Mutating a minibinder against an EGF-like domain-containing protein

The target was an EGF-like domain-containing protein from Tylenchina, possibly a single domain of it.

Target sequence: MPDYKNSCVCKERYEGLNCAHFLTNWLIENKKMEPNLAGCYTCPSGRPIRAIDVRNHYFIPNFTLTNDPGKKECFIYCKNNDNGREHVYYGTKNLCSAGTGLYPDATKYEYYI

Starting binder sequence: QDLQEDLAEVVRQNPSFSKEYFAVAEGGSAAERAAFKRKWTPLFRKHLAKHPEIADLSDEEFARRQFMN

Predicted structure:
């Protein structure tokens, strides 16, 4: 895994955990997503930087929402309903495989297989 | 009890964890992140050790996958 400070060629780090930028850079570098995904606000190199955009324009159109992914790796969107902070990663319910890590105070989770 | 419930319980039992986590993630140096991981990894691993997907990880891999990457 790259260093937390994001390895994107644009060198930008976005507020919070930089989670969407990290995940979409990983997706694009591994040929799982094309740059400049329609509907997303992106960094200068075409990587989406907002968790909600990744959910709406990558997770929802391409994967199936489930309440129980079991032990399978999947895409996760999570949120703290008290402060509105959002987080995305790829992994299991409790272990990040690609992303900036978990979101320890999340109150809502969506799993996309 | 599943891993997600056990993880949530450790976070509830340690109310400073989330504030420290976000402070280090948002503005911490490499040294501060390393210190955070050194402080919290043993406590989390001890509480979660019954789960094979945790027990099989090294401390470094656990910290990389659970905490800020």
């Amino acid at each position: 895994m790259p260093d937390y400070k994001n390895s994107c060629v644009c060198k930008e780090r976005y507020e919070g955990l930089n989670c969407a930028h990290f995940l979409t850079n990983w997706l694009i570098e591994n040929k799982k997503m094309e740059p400049n995904l329609a509907g997303c606000y992106t960094c200068p190199s075409g990587r989406p930087i907002r968790a909600i955009d990744v959910r709406n324009h990558y997770f929802i159109p391409n994967f199936t929402l489930t309440n129980d992914p079991g032990k399978k790796e999947c895409f996760i969107y999570c949120k703290n309903n008290d402060n509105g902070r959002e987080h995305v990663y790829y992994g299991t319910k409790n272990l990040c495989s690609a992303g900036t890590g978990l979101y320890p105070d999340a109150t809502k989770y969506e799993y996309y297989i | 009890q599943d891993l997600q419930e056990d993880l949530a319980e450790v976070v509830r039992q340690n109310p400073s964890f989330s504030k420290e986590y976000f402070a280090v993630a948002e503005g911490g140096s490499a040294a501060e992140r390393a210190a955070f991981k050194r402080k919290w990894t043993p406590l989390f691993r001890k509480h979660l050790a019954k789960h094979p997907e945790i027990a099989d990880l090294s401390d470094e891999e656990f910290a990389r996958r659970q905490f800020m990457n």

Every structure and outcome here was computed, and no binding was measured.

The first variant, p.Phe17Leu/p.Ala25Arg/p.Glu26Lys/p.Arg64Asn, ranked lower than the starting design, which remained the incumbent, the best design so far. In the binder's second helix, Phe17 had rested on target Pro104, and Glu26 had formed a salt bridge with target Arg85. The variant could not be placed reliably on the target. Putting positive charges at 25 and 26, near that arginine, may have replaced attraction with repulsion.

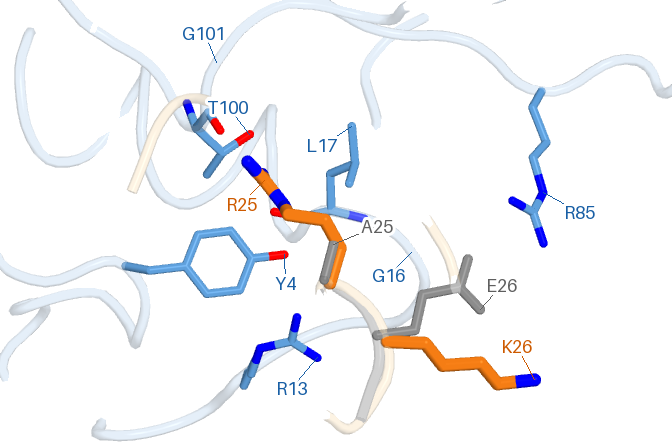
Mutations p.Ala25Arg/p.Glu26Lys overlaid on the earlier pose near target Leu17 and Arg85, with old side chains gray, new ones orange and target residues blue. Each close-up shows one of several predicted models, with close polar atoms joined by dashes; the text counts only contacts that most of the models share.

The combination p.Gln4Ile/p.Ala25Leu/p.Glu26Ala was predicted to be damaging and gave no dependable pose. Binder Gln4, in the first helix, had hydrogen-bonded to target Tyr111, which an isoleucine side chain cannot do. The salt bridge to target Arg85 was also removed, so the cause was ambiguous.

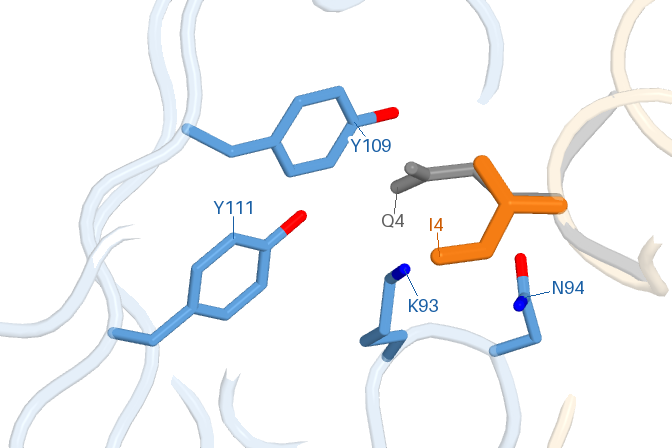
Mutation p.Gln4Ile overlaid on the earlier pose near target Lys93, Tyr109 and Tyr111.

On its own, p.Phe22Asn ranked lower. The binder's ring had lain against target Leu17, Tyr103, Pro104 and Asp105, and with a small amide there, the docking became uncertain. The starting design probably depended on that broad packing surface.

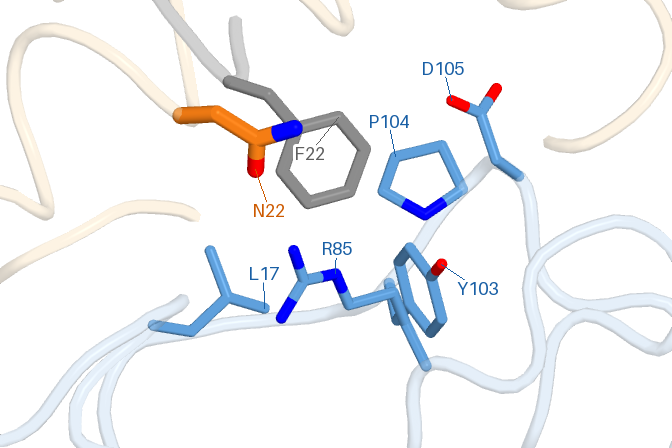
Mutation p.Phe22Asn with target Leu17, Arg85, Tyr103, Pro104 and Asp105.

Variant p.Leu3Thr/p.Tyr21Phe/p.Arg65Gln/p.Gln66Ile ranked far higher and became the incumbent, in a shifted pose. Binder Leu3 had only packed against target Asn94, whereas threonine added hydrogen bonding. Position 21 gave up its hydroxyl and a bond to the backbone of target Leu102, and the ring settled on target Leu17 and Tyr103.

In the binder's fourth helix, Gln65 lacked the arginine's links to target Glu73 and Ser97, but still held target Leu95 and Cys96 and gained a backbone-to-backbone bond with target Leu102. Ile66 lost the glutamine's contacts with target Asn94 and Leu95 and only grazed the surface. The shift also brought binder Leu7 onto target Leu102 and Pro104. With so much moving together, no single mutation could take the credit.

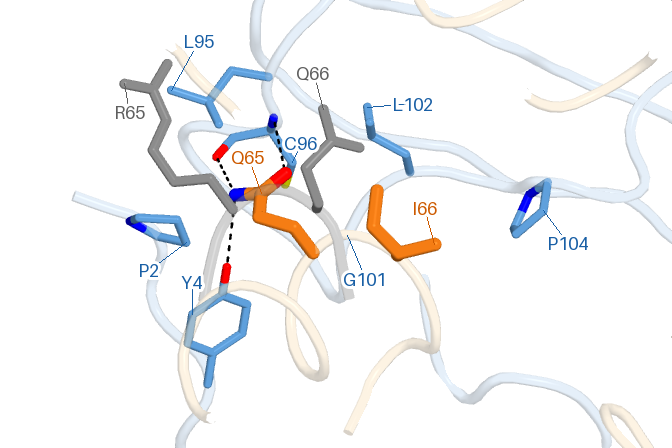
Mutations p.Arg65Gln/p.Gln66Ile with target Tyr4, Leu95, Cys96 and Leu102.

The single mutation p.Trp40Tyr was predicted to be beneficial and was carried forward. Neither ring, in the binder's third helix, touched the target consistently, and binder Phe22 lost contact with target Asp105. The contacts did not explain the gain.

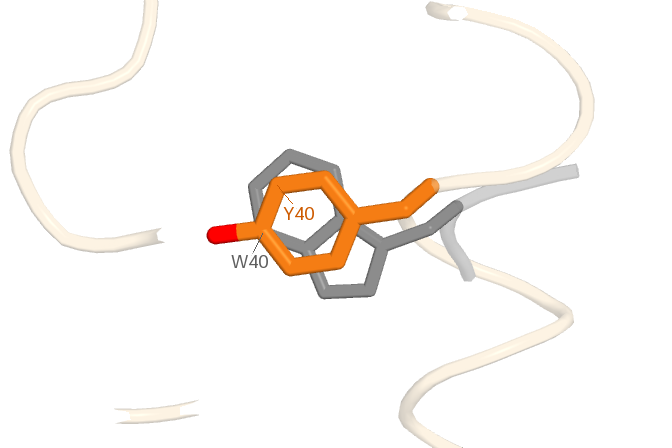
Mutation p.Trp40Tyr, with no target residue near enough to draw.

Next, p.Thr3Tyr/p.Phe17Leu/p.Phe44Trp/p.Arg64Gly was predicted to be very harmful, and no reliable complex emerged. It removed the threonine that bonded to target Asn94, resized two binder rings that touched target Pro104, and deleted a side chain that lay on target Tyr4. Glycine could also have loosened the fourth helix.

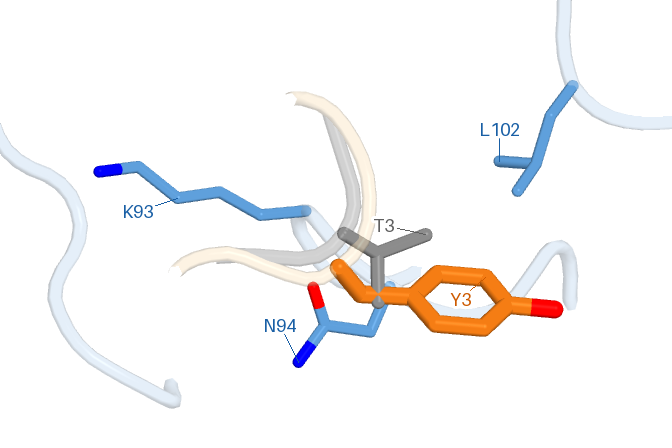
Mutation p.Thr3Tyr with target Lys93, Asn94 and Leu102.

Mutation p.Glu9Arg was predicted to be neutral and was not kept. Neither side chain at this first-helix position had a lasting contact with the target, which probably explained why reversing the charge mattered so little.

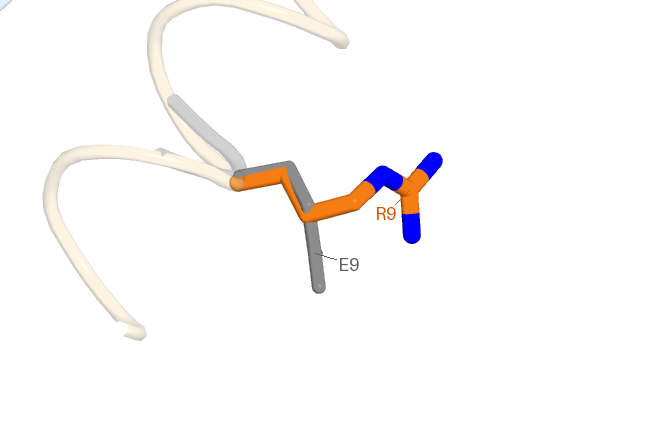
Mutation p.Glu9Arg, with no target residue within drawing range.

The pair p.Thr3Tyr/p.Ala8Leu ranked lower. Tyrosine spread across target Lys93, Asn94 and Leu102 and bonded to the Asn94 backbone, while binder Leu8 reached target Asp105 and Thr107. However, the threonine's bonding pattern was gone and binder Leu7 left target Leu102. The added bulk may have displaced the first helix, so touching more residues did not mean fitting better.

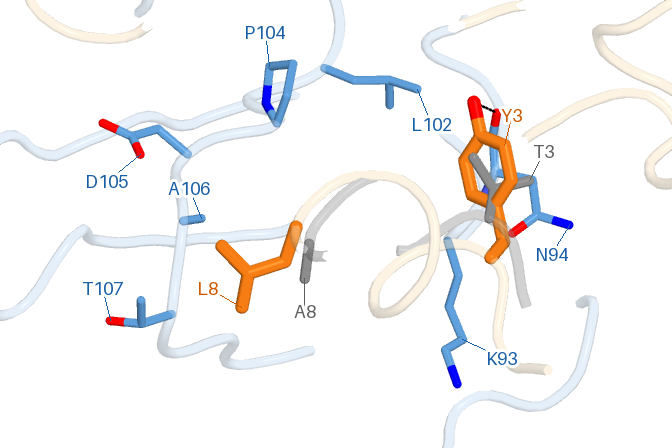
Mutations p.Thr3Tyr/p.Ala8Leu with target Lys93, Asn94, Leu102, Asp105 and Thr107.

Variant p.Phe22Asn/p.Glu26Ala/p.Ile54Thr was predicted to be advantageous and became the incumbent. Binder Phe22 had packed against target Leu17, Arg85 and Tyr103, whereas asparagine hydrogen-bonded to target Arg85 and Asp105. An amide both donates and accepts hydrogen bonds, which suits such an oppositely charged pair. Ala26 surrendered the salt bridge to target Arg85, and binder loop position 54 remained peripheral. Binder Gln4 also gained bonds to target Tyr89 and the backbone of target Lys93. Since p.Phe22Asn alone had hurt the starting design, its value apparently depended on the shifted pose or the accompanying mutations.

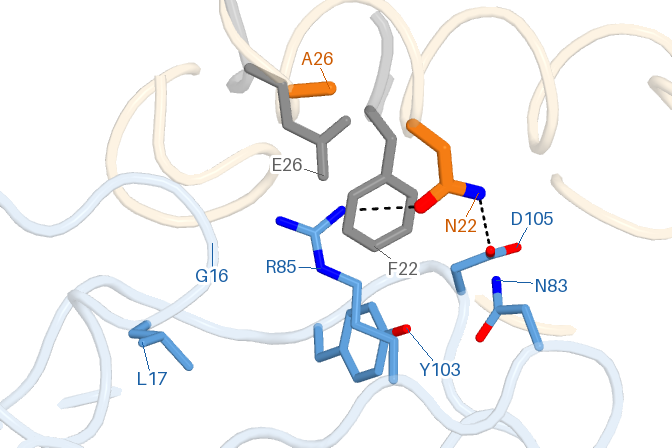
Mutations p.Phe22Asn/p.Glu26Ala with target Leu17, Arg85, Tyr103 and Asp105.

With p.Gln4Arg/p.Leu7Phe, the design ranked far lower. Binder Arg4 kept a bond to target Tyr111, but lost those to target Tyr89 and Lys93 and placed a positive charge beside that lysine. Binder Phe7 covered target Leu102 and Pro104 as leucine had. Repulsion and lost bonding at position 4 were the more visible explanation, although the larger ring could have contributed.

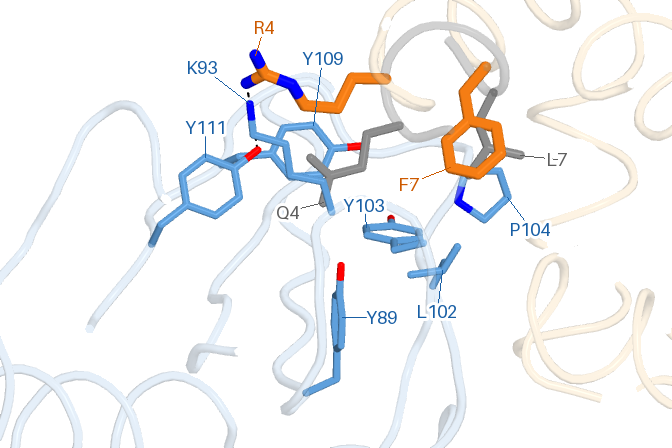
Mutations p.Gln4Arg/p.Leu7Phe with target Tyr89, Lys93, Leu102, Pro104 and Tyr111.

Variant p.Asp2Gln/p.Ala25Gln/p.Glu53Asn was predicted to be strongly deleterious and found no convincing pose. Binder Asp2 had formed a salt bridge with target Lys93, and binder Glu53 had lain along target Asn94 and Leu95. Neutralizing both acids may have weakened the hold on this loop, while glutamine demanded more room at position 25, near target Arg85.

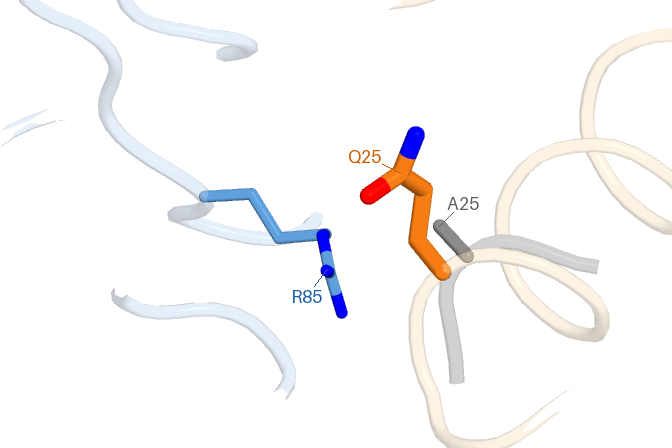
Mutation p.Ala25Gln with target Arg85.

A large drop in rank followed p.Gln4Ser/p.Phe21Tyr/p.Asn22Leu/p.Gln65Ala, which left the docking unresolved. Serine was probably too short to bridge target Tyr89 and Tyr111, leucine could not hydrogen-bond to target Arg85 and Asp105, and alanine offered little to target Leu95 and Cys96. The ring beside target Tyr103 changed too, so blame could not be divided.

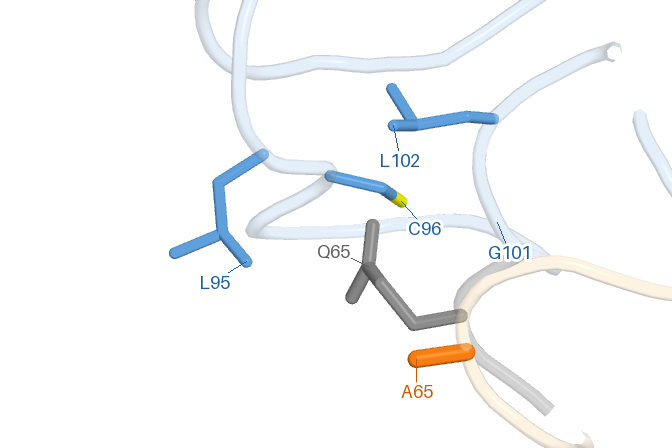
Mutation p.Gln65Ala overlaid on the earlier pose near target Leu95, Cys96 and Leu102.

The set p.Leu7Gln/p.Asn22Gln/p.Glu53Asn/p.Met68Phe was predicted to be highly damaging. Polar binder Gln7 lost target Leu102, and the longer Gln22 bonded to target Tyr103 and Asp105 but only packed against target Arg85. Binder Asn53 bonded to the backbone of target Asn94 and left Leu95. Near the binder's end, Met68 had touched target His87, Thr100, Gly101 and Tyr103, whereas phenylalanine lay on target Leu17. Binder Asp2 and Gln4 also lost contacts at target Lys93, suggesting that the first helix had slipped.

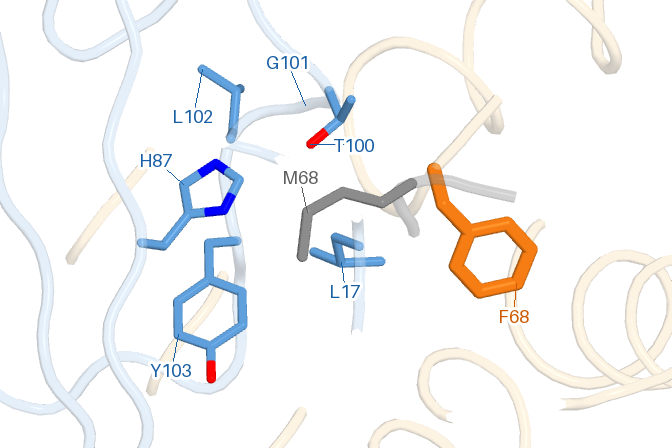
Mutation p.Met68Phe with target Leu17, His87, Thr100, Gly101 and Tyr103.

Variant p.Thr3Leu/p.Gln65Arg/p.Ile66Met ranked far lower, with no trustworthy pose. It restored the starting residues at binder positions 3 and 65, sacrificing the threonine hydroxyl beside target Asn94 and putting a longer, charged side chain by target Leu95 and Cys96. Those residues may not have suited the shifted pose, although the mutation at the lightly engaged position 66 confounded the comparison.

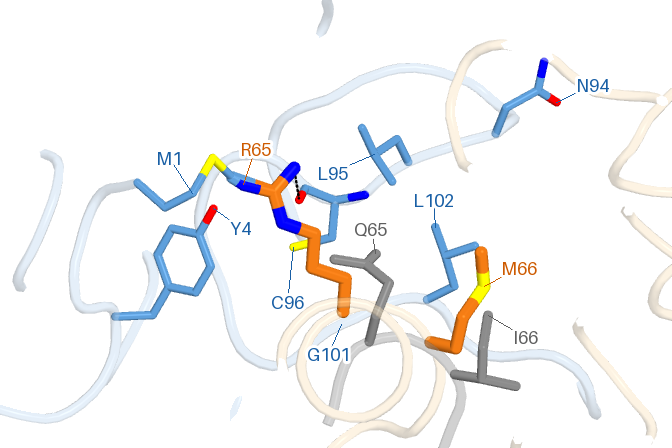
Mutations p.Gln65Arg/p.Ile66Met with target Tyr4, Leu95, Cys96 and Leu102.

The combination p.Asp2Ser/p.Leu7Tyr/p.Phe21Tyr/p.Ile66Lys was predicted to be severely harmful, and its position on the target was uncertain. Serine could not keep the salt bridge to target Lys93. The other mutations all brought polar groups near target Pro104, where nonpolar side chains had sat, and burying such groups without partners is generally costly.

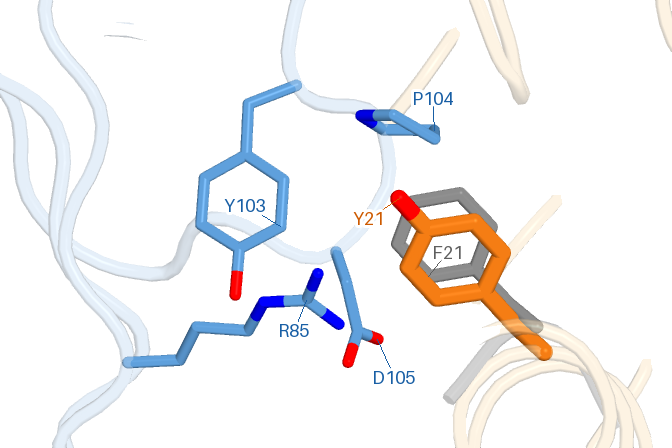
Mutation p.Phe21Tyr overlaid on the earlier pose near target Tyr103, Pro104 and Asp105.

Variant p.Leu7Tyr/p.Glu53Asp/p.Gln65Asn also ranked far lower. Binder Tyr7 still covered target Leu102 and Pro104. The shorter Asp53 bonded to target Asn94 but no longer reached Leu95, while binder Asn65 added a bond to the Asn94 backbone and stopped packing against target Cys96. Meanwhile binder Gln4 lost its bonds to target Tyr89 and Lys93. New hydrogen bonds apparently did not repay the disturbance to the first helix.

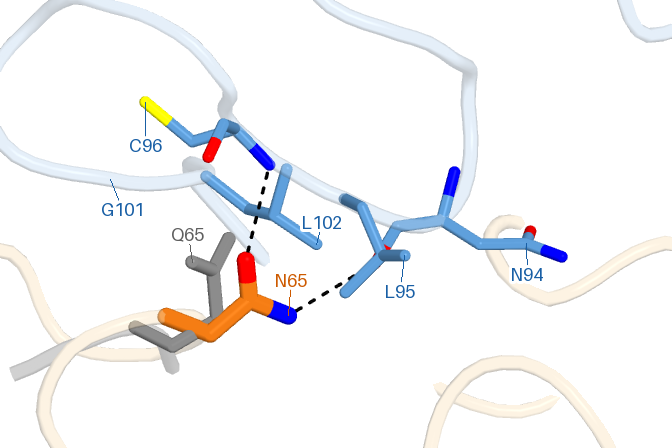
Mutation p.Gln65Asn with target Asn94, Leu95, Cys96 and Leu102.

The pair p.Gly27Asn/p.Met68Phe was predicted to be helpful and became the incumbent. Binder Phe68 again traded the methionine's contacts for target Leu17, and binder Phe21 now joined it there, forming a small hydrophobic cluster. Position 27 made no regular target contact before or after, though replacing glycine might have steadied the second helix. Either mutation could have driven the gain, but the earlier drop involving p.Met68Phe now seemed more likely due to its companions.

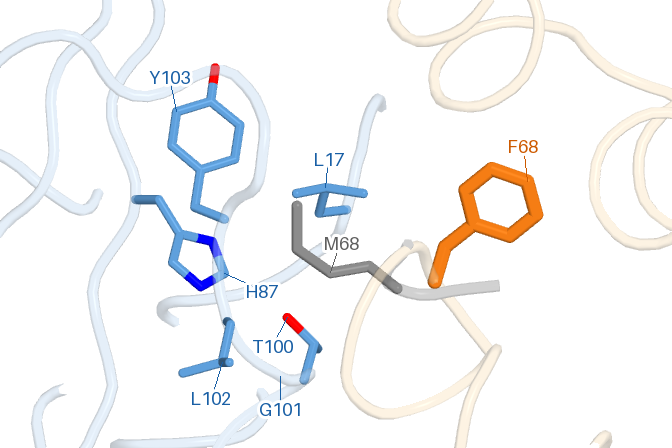
Mutation p.Met68Phe with target Leu17, His87, Thr100 and Tyr103.

Variant p.Thr3Ala/p.Ala25Ile/p.Glu53Ile ranked lower. Binder Ala3 kept the backbone bond and packing with target Asn94 but lost the side-chain hydrogen bond. Binder Ile25 touched target Gly16 as well as Leu17, and Ile53 met target Asn94 and Leu95 as glutamate had. The extra nonpolar surface seemingly did not offset the missing polar groups.

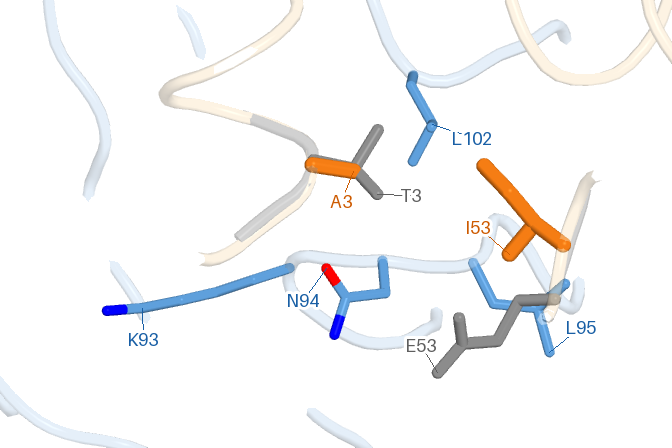
Mutations p.Thr3Ala/p.Glu53Ile with target Lys93, Asn94, Leu95 and Leu102.

The pair p.Gln4Ala/p.Ser16Gly was predicted to be markedly deleterious. Binder Ala4 retained only packing against target Tyr109, losing the bonds to target Tyr89, Lys93 and Tyr111. Position 16 had no persistent target contact either way, so the lost glutamine was the likelier cause, although glycine could have destabilized the second helix.

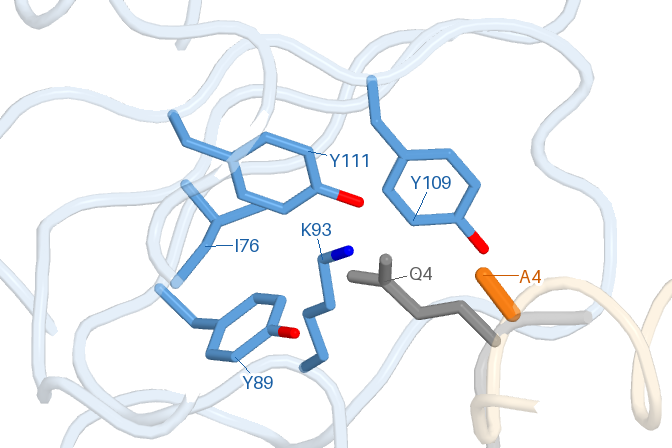
Mutation p.Gln4Ala with target Tyr89, Lys93, Tyr109 and Tyr111.

The best design overall carried p.Leu3Thr/p.Tyr21Phe/p.Phe22Asn/p.Glu26Ala/p.Gly27Asn/p.Trp40Tyr/p.Ile54Thr/p.Arg65Gln/p.Gln66Ile/p.Met68Phe. It ranked far higher than the start, and its interface was predicted with confidence.

Final binder sequence: QDTQEDLAEVVRQNPSFSKEFNAVAANGSAAERAAFKRKYTPLFRKHLAKHPETADLSDEEFARQIFFN

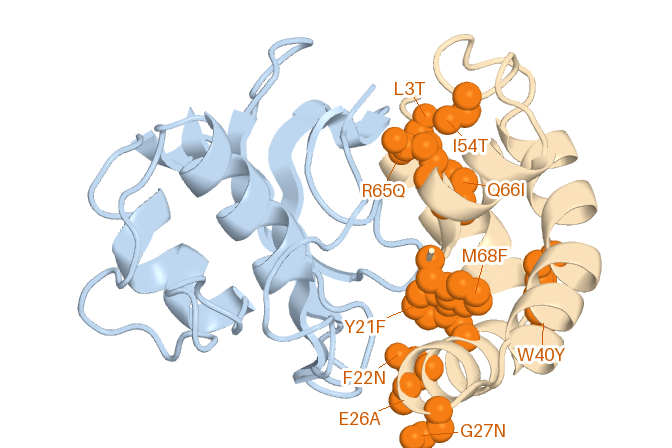
The whole final complex, with the target pale blue, the binder pale orange and side chains that differ from the start as orange spheres.

The predictions favored a precise polar grip at the binder's N-terminus: an acid at position 2 for target Lys93, threonine at 3 for target Asn94, and glutamine at 4 for target Tyr89 and Tyr111. Along the adjoining target loop, they favored glutamate at binder position 53 against Asn94 and Leu95, and glutamine at 65 against Leu95, Cys96 and Leu102.

Elsewhere the favored contacts were largely nonpolar, with binder Leu7 on target Leu102 and Pro104, binder Phe17 and Phe21 around target Pro104, and binder Phe21, Ala25 and Phe68 on target Leu17. Within the shifted pose, asparagine at binder position 22 suited target Arg85 and Asp105.

The predictions disfavored positive charge beside target Lys93 or Arg85, any tested replacement of binder Gln4 or Gln65, larger or polar residues at binder position 7, more bulk at 25, and a return to tyrosine at 21. Most of these preferences came from mutations made together, so they were firmer as a pattern than for any one position.